# Side-chain swaps in a minibinder against a Bacteroidota four helix bundle protein

The target is a four helix bundle protein from Bacteroidota.

Target sequence: MRNFKELKIWQKGFQIAINCFRITETFPQQEKFGLALQINKSGVSIPSNIAEGSSRSSDKDYNRFIEIALGSSFELETQLLIAREVKYGNQELIGNTLAILTEEEKMITAFRETLTTAEKPQAKS

Starting binder sequence: DDDDDEEEIEEIKEELKKLLKELGEIFKKFAEAGADPEVVKEAEEAVEKNFEGALKEAEEEDKEGLEEYAEVIKEFVEIAKAAQ

Co-folded model of the target and the binder:
Amino acid sequence: MRNFKELKIWQKGFQIAINCFRITETFPQQEKFGLALQINKSGVSIPSNIAEGSSRSSDKDYNRFIEIALGSSFELETQLLIAREVKYGNQELIGNTLAILTEEEKMITAFRETLTTAEKPQAKS
Amino acid sequence: DDDDDEEEIEEIKEELKKLLKELGEIFKKFAEAGADPEVVKEAEEAVEKNFEGALKEAEEEDKEGLEEYAEVIKEFVEIAKAAQ
């Protein structure tokens, strides 16, 4: 069983999720179940899927969860860009979180490639 | 009809209170294990403020939003438990 807590993609994802809560805490009240909820949901989804996939018995199953985590990161990026445009939340924290998220997307993509390679370590004789 | 919705909202609120209490206990363990206490405090406060906002919005009978919020918090609690 892989220790997902040692994975940088999980550690970054956990940090991103915390930042999302910090960003949305000052959103207008009418957005608490709107954009704020969407941001928090997407943010939590990243580390959640990385952790869930690590419990699976195959790298193929793990890869499916990593795909979901990557998709959630793109959703979150869009949601944070919207929040920035409409001036919701701490704008400096949004900017910092977007930078971390861009790195996360690159790291998740690279991690996914290692799962695909590991899934066929003996494809040739 | 209205009684059913009120009961469901109450149940979701109780679930959220339980989840926030569990999260607080987990964050205390993070601090005991050497995590930066300022980072832990800021994270806990942010989640609590989101919960207070969700409870206020639910007083306007937004049951579906409250259910989704509870699911998000539940997922975060599971992640935080695993980080222990």

All structures and effects on binding described here are computed predictions, not laboratory measurements.

## 1. E57K/D62W

The binder's Glu57, in a loop, and Asp62, in helix 3, both rest against target Phe33. The mutant ranks far worse than the starting design. It has no reliably predicted pose, so its contacts cannot explain the drop. Removing both acidic groups near target Lys32 may contribute, as may the bulk of tryptophan.

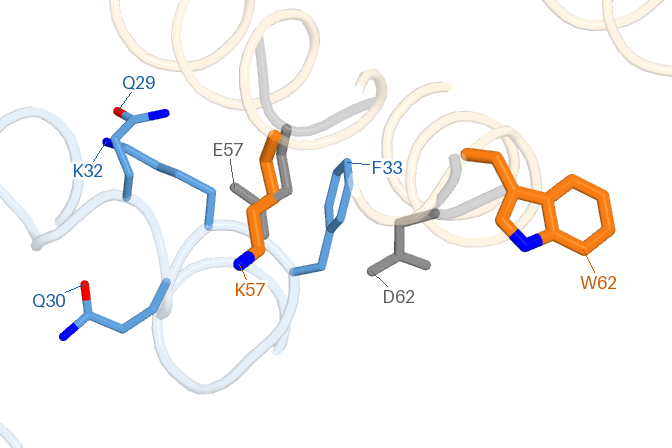
E57K/D62W near target Gln29, Lys32 and Phe33, with old side chains in gray, new ones in orange and target residues in blue. Here and below, any dashes link polar atoms that lie close in one sampled model; only those that persist from model to model count as bonds in the text.

## 2. G65F/V72E

In binder helix 3, Gly65 grazes target Phe33 and Leu37, while Val72 packs against target Asn40, Lys41 and Val44. Computed binding goes down, and the complex cannot be placed with confidence. Burying a carboxylate where valine fits could be costly, but crowding by the new phenylalanine is also possible.

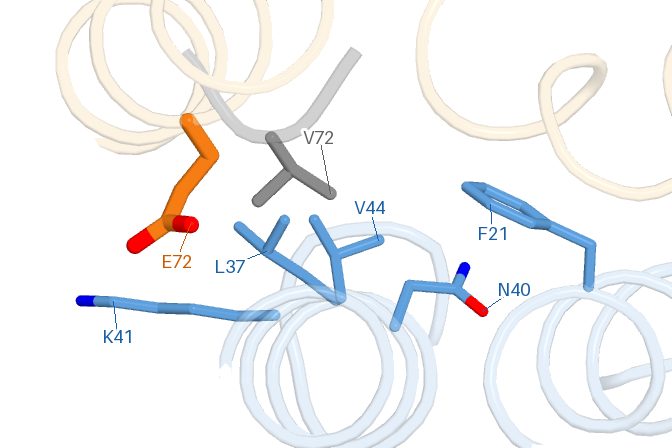
V72E, laid onto the earlier design's pose, near target Asn40, Lys41 and Val44.

## 3. D62H/A80E

Binder Asp62 lies against target Phe33, and Ala80, further along helix 3, only brushes target Phe14. The pair is predicted to impair binding. The pose is again too uncertain to interpret. Both mutants replacing Asp62 fare poorly, although each carries a second swap.

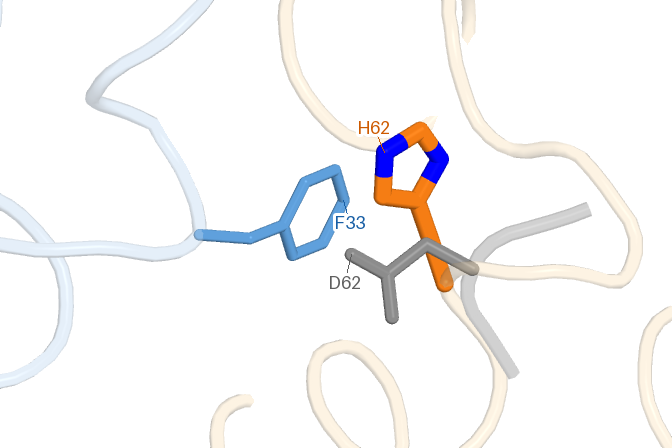
D62H beside target Phe33.

## 4. A54S/Y69F

Ala54 in binder helix 2 contacts target Phe33, and Tyr69 in helix 3 contacts target Phe33 and Leu37. This mutant ranks better and becomes the working design. Ser54 still meets Phe33, Phe69 retains only Leu37, and binder Glu57 loses its hold on Phe33. The contacts do not explain the gain. Dropping a hydroxyl beside a hydrophobic leucine may help, but neither swap is tested alone.

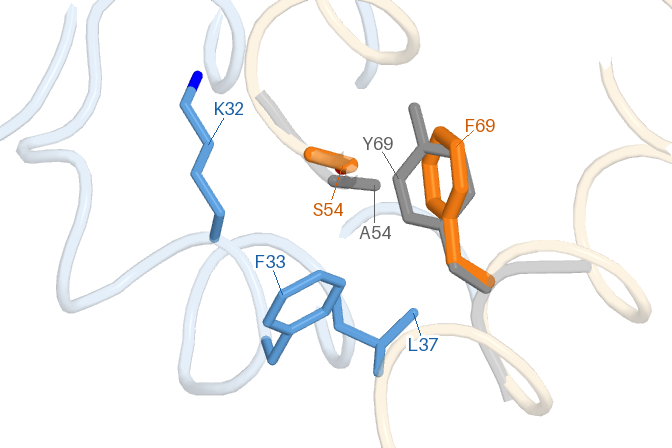
A54S/Y69F with target Lys32, Phe33 and Leu37.

## 5. A46L

Ala46, in binder helix 2, sits against target Phe21 and Arg22. Computed binding goes down sharply. Leu46 makes only marginal contact with Phe21, and binder Ala43, Ser54 and Ile79 lose their packing on target Ile18, Phe33 and Phe14, respectively. Such scattered losses suggest that leucine is too large for the gap and shifts the whole binder.

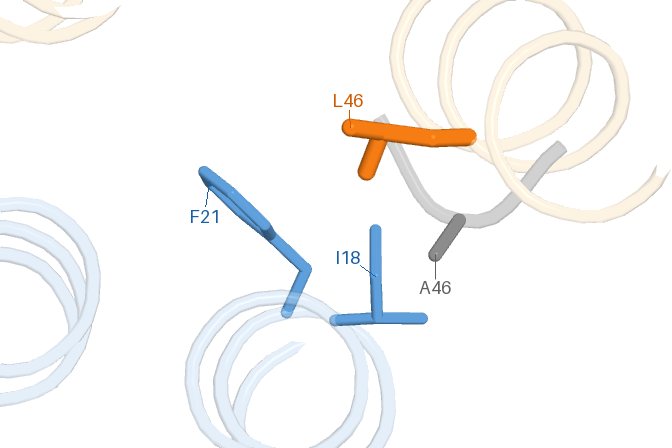
A46L near target Ile18 and Phe21, with the old binder laid onto the new pose.

## 6. S54N/E75K

Binder Ser54 touches target Phe33. Glu75, in helix 3, packs on target Val44 and Ser48 and hydrogen-bonds to the serine. The pair is predicted to be harmless, with no gain, and is not kept. Asn54 preserves the Phe33 contact, Lys75 just reaches Ser48, and binder Glu42 stops packing on target Arg22. The hydrogen bond to Ser48 appears dispensable.

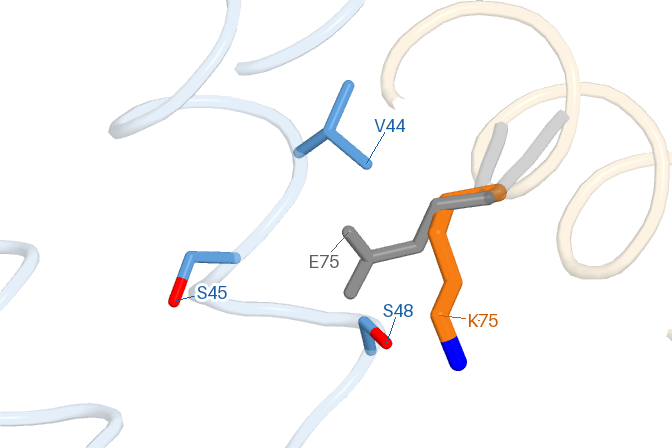
E75K near target Val44, Ser45 and Ser48.

## 7. V72Y

Binder Val72 nestles among target Asn40, Lys41 and Val44. With tyrosine there, the mutant underperforms in silico. Tyr72 keeps Lys41 and Val44 but not Asn40. Binder Ile79 leaves target Trp10 and Phe14 for Ala51, and binder Glu75 leaves Val44. Binder Phe27 and Asn50 gain contacts with target Phe14 and Glu25, evidently without compensating. The ring probably displaces helix 3, and together with V72E this suggests a preference for a compact nonpolar residue.

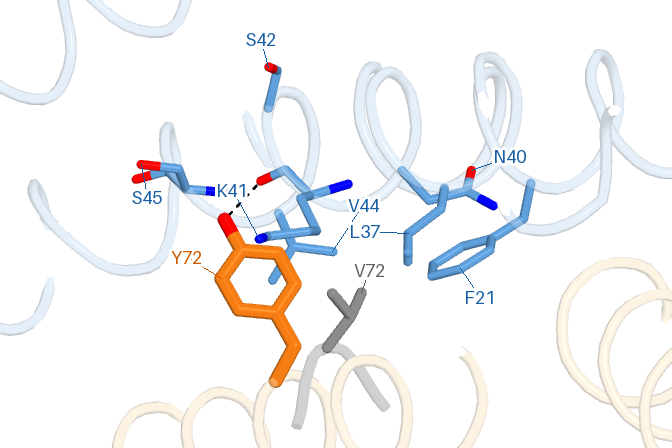
V72Y among target Leu37, Asn40, Lys41 and Val44.

## 8. A46I/A82D

Binder Ala46 contacts target Phe21 and Arg22. Ala82, late in helix 3, packs on target Phe4 and bonds through its backbone to target Lys5. The mutant ranks worse. Ile46 retains both partners, but Asp82 loses the hydrogen bond and scarcely meets Phe4, which binder Ala83 now contacts. Binder Ile79 loses target Phe14, as it does with A46L. Extra bulk at position 46 may again be responsible, or a charge beside the Phe4 ring.

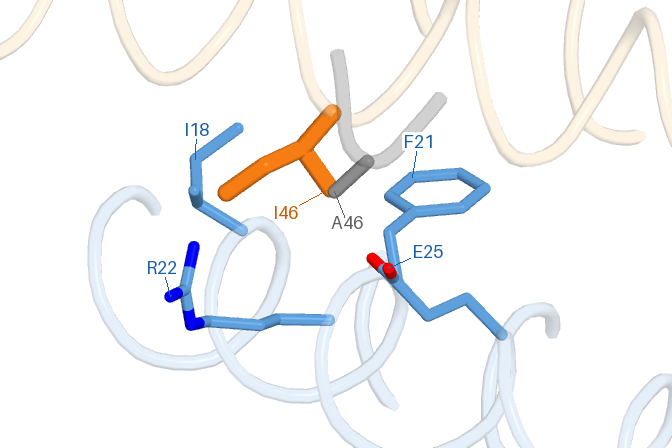
A46I facing target Ile18, Phe21, Arg22 and Glu25.

## 9. G53Y

Gly53, in binder helix 2, makes only glancing contact with target Gln29. Tyrosine is predicted to improve binding greatly, and the mutant becomes the working design.

Tyr53 packs against target Thr24, Glu25, Phe27, Gln29, Lys32 and Ala36. It hydrogen-bonds to the backbone of target Phe27, Pro28 and Lys32, while its own backbone bonds to Gln29. Binder Ser54 and Lys56 gain backbone hydrogen bonds to Lys32, and Lys56 packs on Gln29. Binder Phe30 loses target Phe14, and binder Glu42 loses its packing and salt bridge with target Arg22. The likely basis of the gain is that the ring fills a pocket glycine leaves empty, while the hydroxyl pairs with exposed backbone groups.

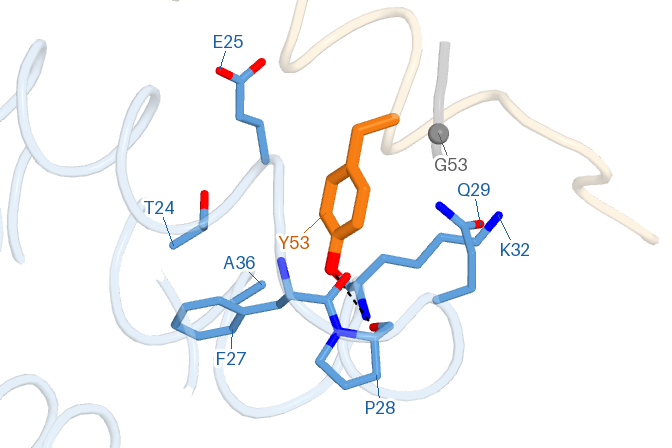
G53Y surrounded by target Thr24, Glu25, Phe27, Pro28, Gln29, Lys32 and Ala36.

## 10. A58Q/E75L

Ala58, in a binder loop, lightly touches target Lys32, and binder Glu75 contacts target Val44 and Ser48. The swaps are predicted to be harmful. Gln58 now packs on Lys32, while Leu75 keeps only Val44. The lost Ser48 hydrogen bond is an unlikely explanation, since Lys75 lacks it too. Leucine may suit this partly polar site poorly, or glutamine may disturb the loop.

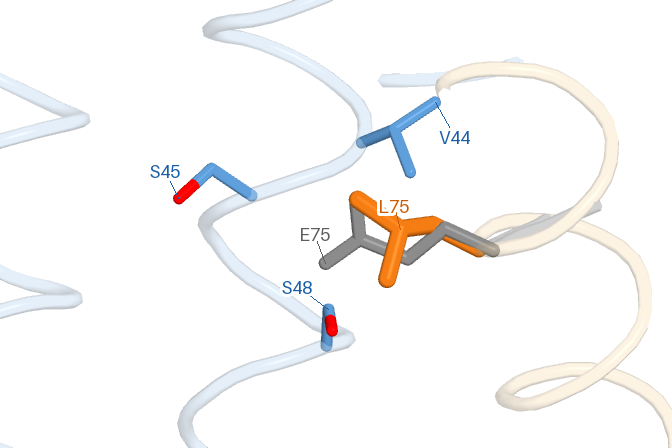
E75L near target Val44, Ser45 and Ser48.

## 11. L55F/A80E

Leu55 in binder helix 2 grazes target Lys32, and binder Ala80 grazes target Phe14. Computed binding goes down. Neither new side chain holds a lasting contact with the target. Binder Tyr53 loses its packing on target Thr24 and its backbone bond to Gln29, and binder Ala83 moves from target Trp10 to Phe4. The effect seems indirect, and either swap could cause it.

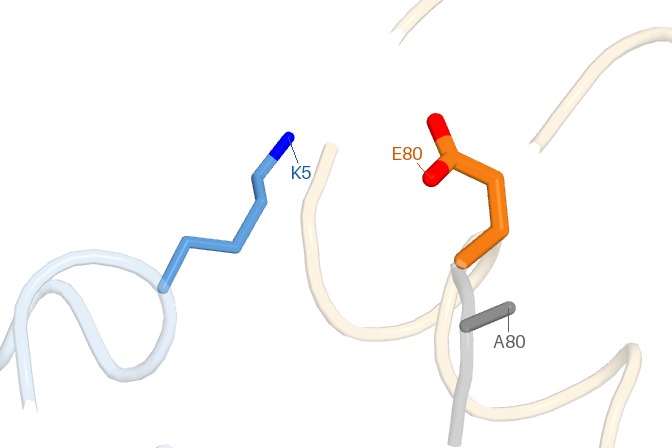
A80E near target Lys5, with the old binder laid onto the new pose.

## 12. S54L/E68D

Binder Ser54 bonds through its backbone to target Lys32, and Glu68 in helix 3 packs on target Leu37. The mutant ranks far worse. Leu54 packs on Lys32 and target Phe33 but forfeits the hydrogen bond, and the shorter Asp68 hardly reaches Leu37. Binder Asn50 loses its packing on target Phe21 and its bond to Asn40, and Tyr53 loses target Thr24.

Binder Phe30, Glu42 and Ala46 regain contacts with target Phe14, Arg22 and Phe21, respectively. Leucine may lever helix 2 away from its best fit, although the aspartate could share the blame.

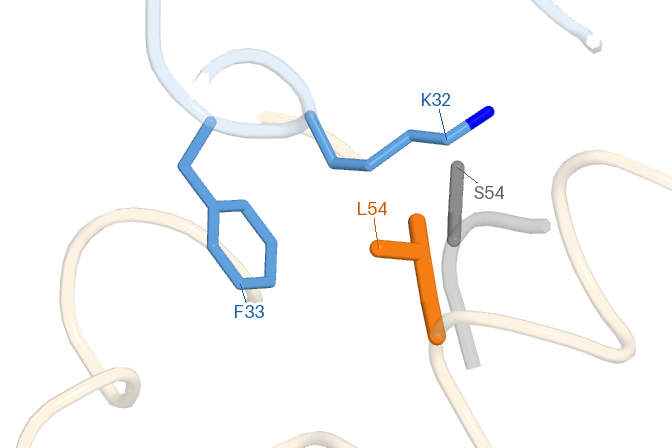
S54L beside target Lys32 and Phe33.

## 13. K56M/E68V

Binder loop residue Lys56 packs on target Gln29 and makes a backbone hydrogen bond to Lys32, while binder Glu68 lies on target Leu37. This combination underperforms in silico. Val68 still touches Leu37, but Met56 has no persistent partner, and binder Ser54 also loses its bond to Lys32. A loosened loop is a plausible cause, as is the loss of negative charge near target Lys41.

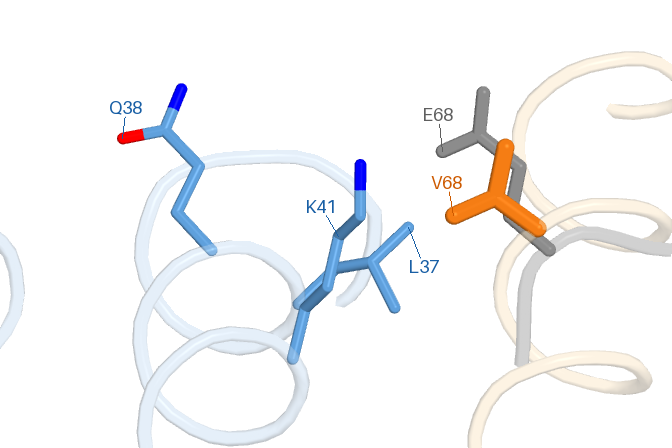
E68V near target Leu37, Gln38 and Lys41.

## 14. K49E/F51V

In binder helix 2, Lys49 packs against target Glu25, and Phe51 has no regular target contact. Computed binding goes up, and both swaps enter the working design. Glu49 forms a salt bridge with target Arg22 despite lying close to the like-charged Glu25. Val51 stays off the interface, and binder Tyr53 gives up its bond to the target Lys32 backbone and its packing on Ala36. The salt bridge is the most visible explanation, but an effect of Val51 on the binder's fold cannot be excluded.

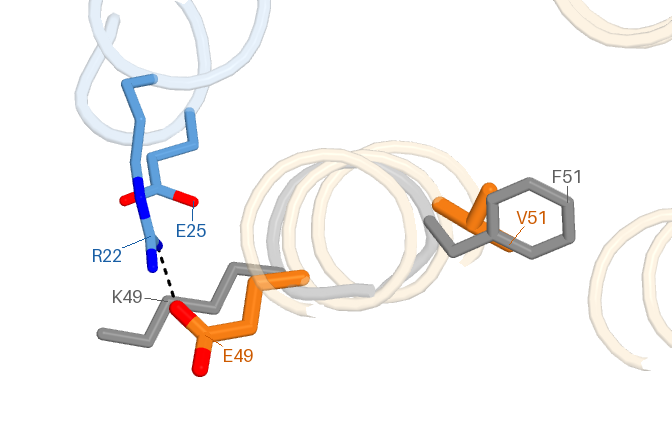
K49E/F51V with target Arg22 and Glu25.

## 15. I79V

Ile79, in binder helix 3, packs against target Trp10, Phe14, Pro47 and Ser48. Computed binding is essentially unchanged, and isoleucine stays. Val79 reaches the same residues, so this largely hydrophobic patch seems to accept either branched side chain.

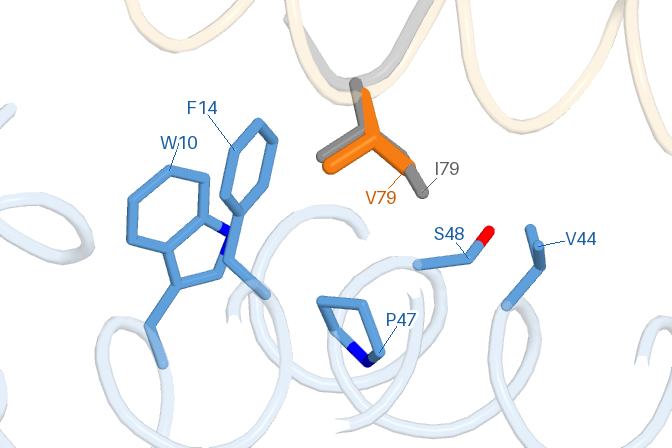
I79V against target Trp10, Phe14, Val44, Pro47 and Ser48.

## 16. K17E

Lys17, in binder helix 1, has no sustained contact with the target. The mutant ranks about level with the working design and is not adopted. Glu17 makes no contact either, so the charge reversal is probably too remote to matter.

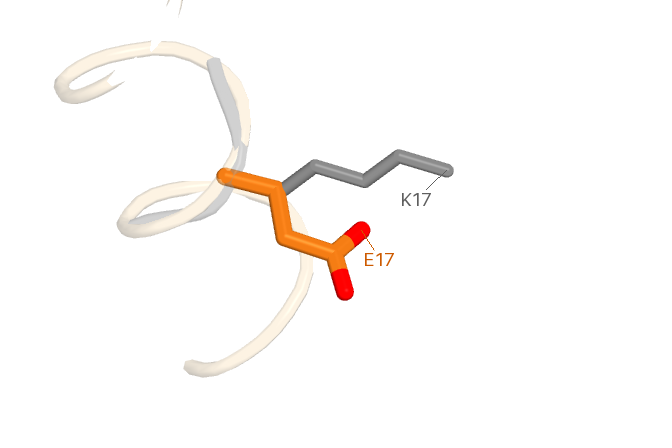
K17E, with no target residue close enough to be drawn.

## 17. F27I/L66V

Phe27 in binder helix 1 packs on target Phe14, and Leu66 in helix 3 packs on target Phe33. The two swaps are predicted to impair binding. Val66 maintains its contact, whereas Ile27 no longer reaches the target. Loss of the aromatic pairing is a likely reason, though both smaller side chains could also loosen the binder's own packing.

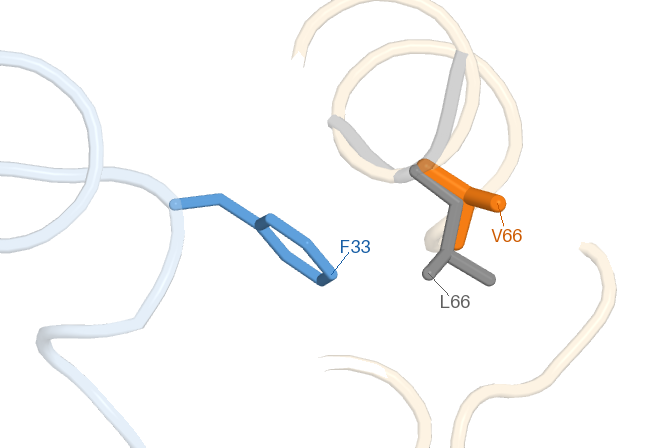
L66V beside target Phe33.

## 18. E75K/E78K

Binder Glu75 packs on target Val44 and Ser48 and hydrogen-bonds to the latter, while Glu78, a turn further along, has no steady partner. The ranking hardly moves, and the working design is retained. Lys75 only skims both target residues, Lys78 stays clear, and binder Ile79 loses target Trp10. This edge of the interface appears fairly indifferent to charge.

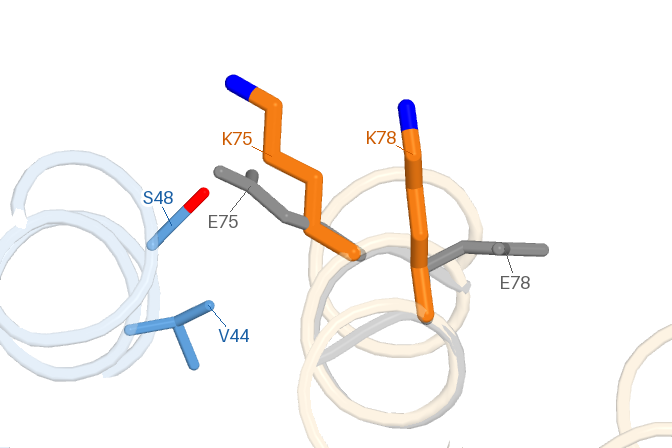
E75K/E78K near target Val44 and Ser48.

## 19. E57Q/E75K

Binder loop residue Glu57 brushes target Lys32, and Glu75 again starts against target Val44 and Ser48. The pair is predicted to be neutral and is not carried forward. Gln57 touches Lys32 just as lightly, and Lys75 packs on both partners without the hydrogen bond. Neither acidic group seems essential.

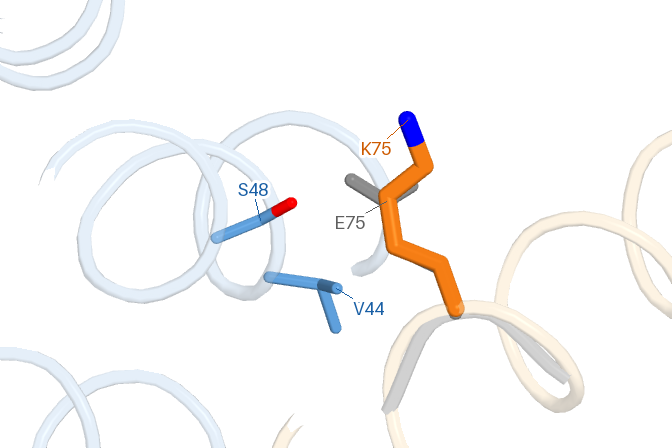
E75K against target Val44 and Ser48.

## Final design and what the target favors

The best design overall is mutant 14, which carries K49E/F51V/G53Y/A54S/Y69F. It ranks far better than the starting design, and its interface is predicted with confidence.

Final binder sequence: DDDDDEEEIEEIKEELKKLLKELGEIFKKFAEAGADPEVVKEAEEAVEENVEYSLKEAEEEDKEGLEEFAEVIKEFVEIAKAAQ

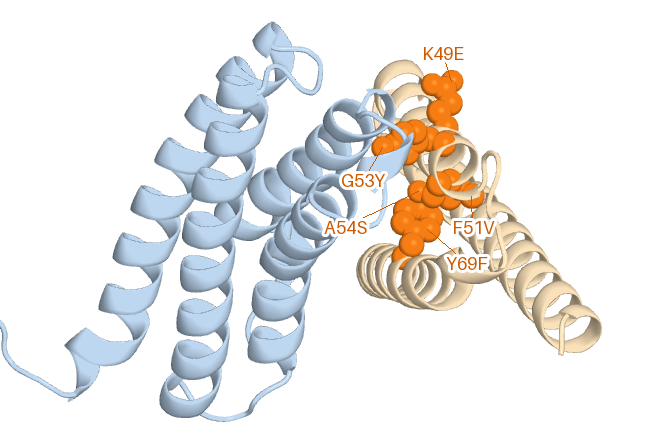
The final complex, with the target in pale blue, the binder in pale orange and the side chains that differ from the start as orange spheres.

The predictions most clearly favor tyrosine at binder position 53, filling the pocket between target Thr24 and Lys32 and bonding to the backbone there. Around it, the modelled interface uses binder Asn50 to bond with target Phe21, Thr24 and Asn40, and the backbone of binder Ser54 and Lys56 to hold target Lys32. Position 54 appears to suit a small or polar residue. Glutamate at 49, facing target Arg22, and phenylalanine at 69, on target Leu37, are also favored, though each arrived with another swap.

The rest of the interface is largely hydrophobic. Binder Phe76 covers target Phe14, Ala17, Ile18, Phe21 and Val44, and binder Val47 and Ile73 also meet Phe21, although none of these binder positions is varied here. The predictions favor alanine at 46, valine at 72, and isoleucine or valine at 79. Paired swaps give weaker support for keeping binder Phe27, Asp62, Glu68, Ala80 and Ala82.

The changes to avoid are added bulk at the tight positions 46 and 72, and probably leucine at 54 or acidic residues at 72, 80 and 82. Charge changes at binder positions 17, 75 and 78 are predicted to make little difference.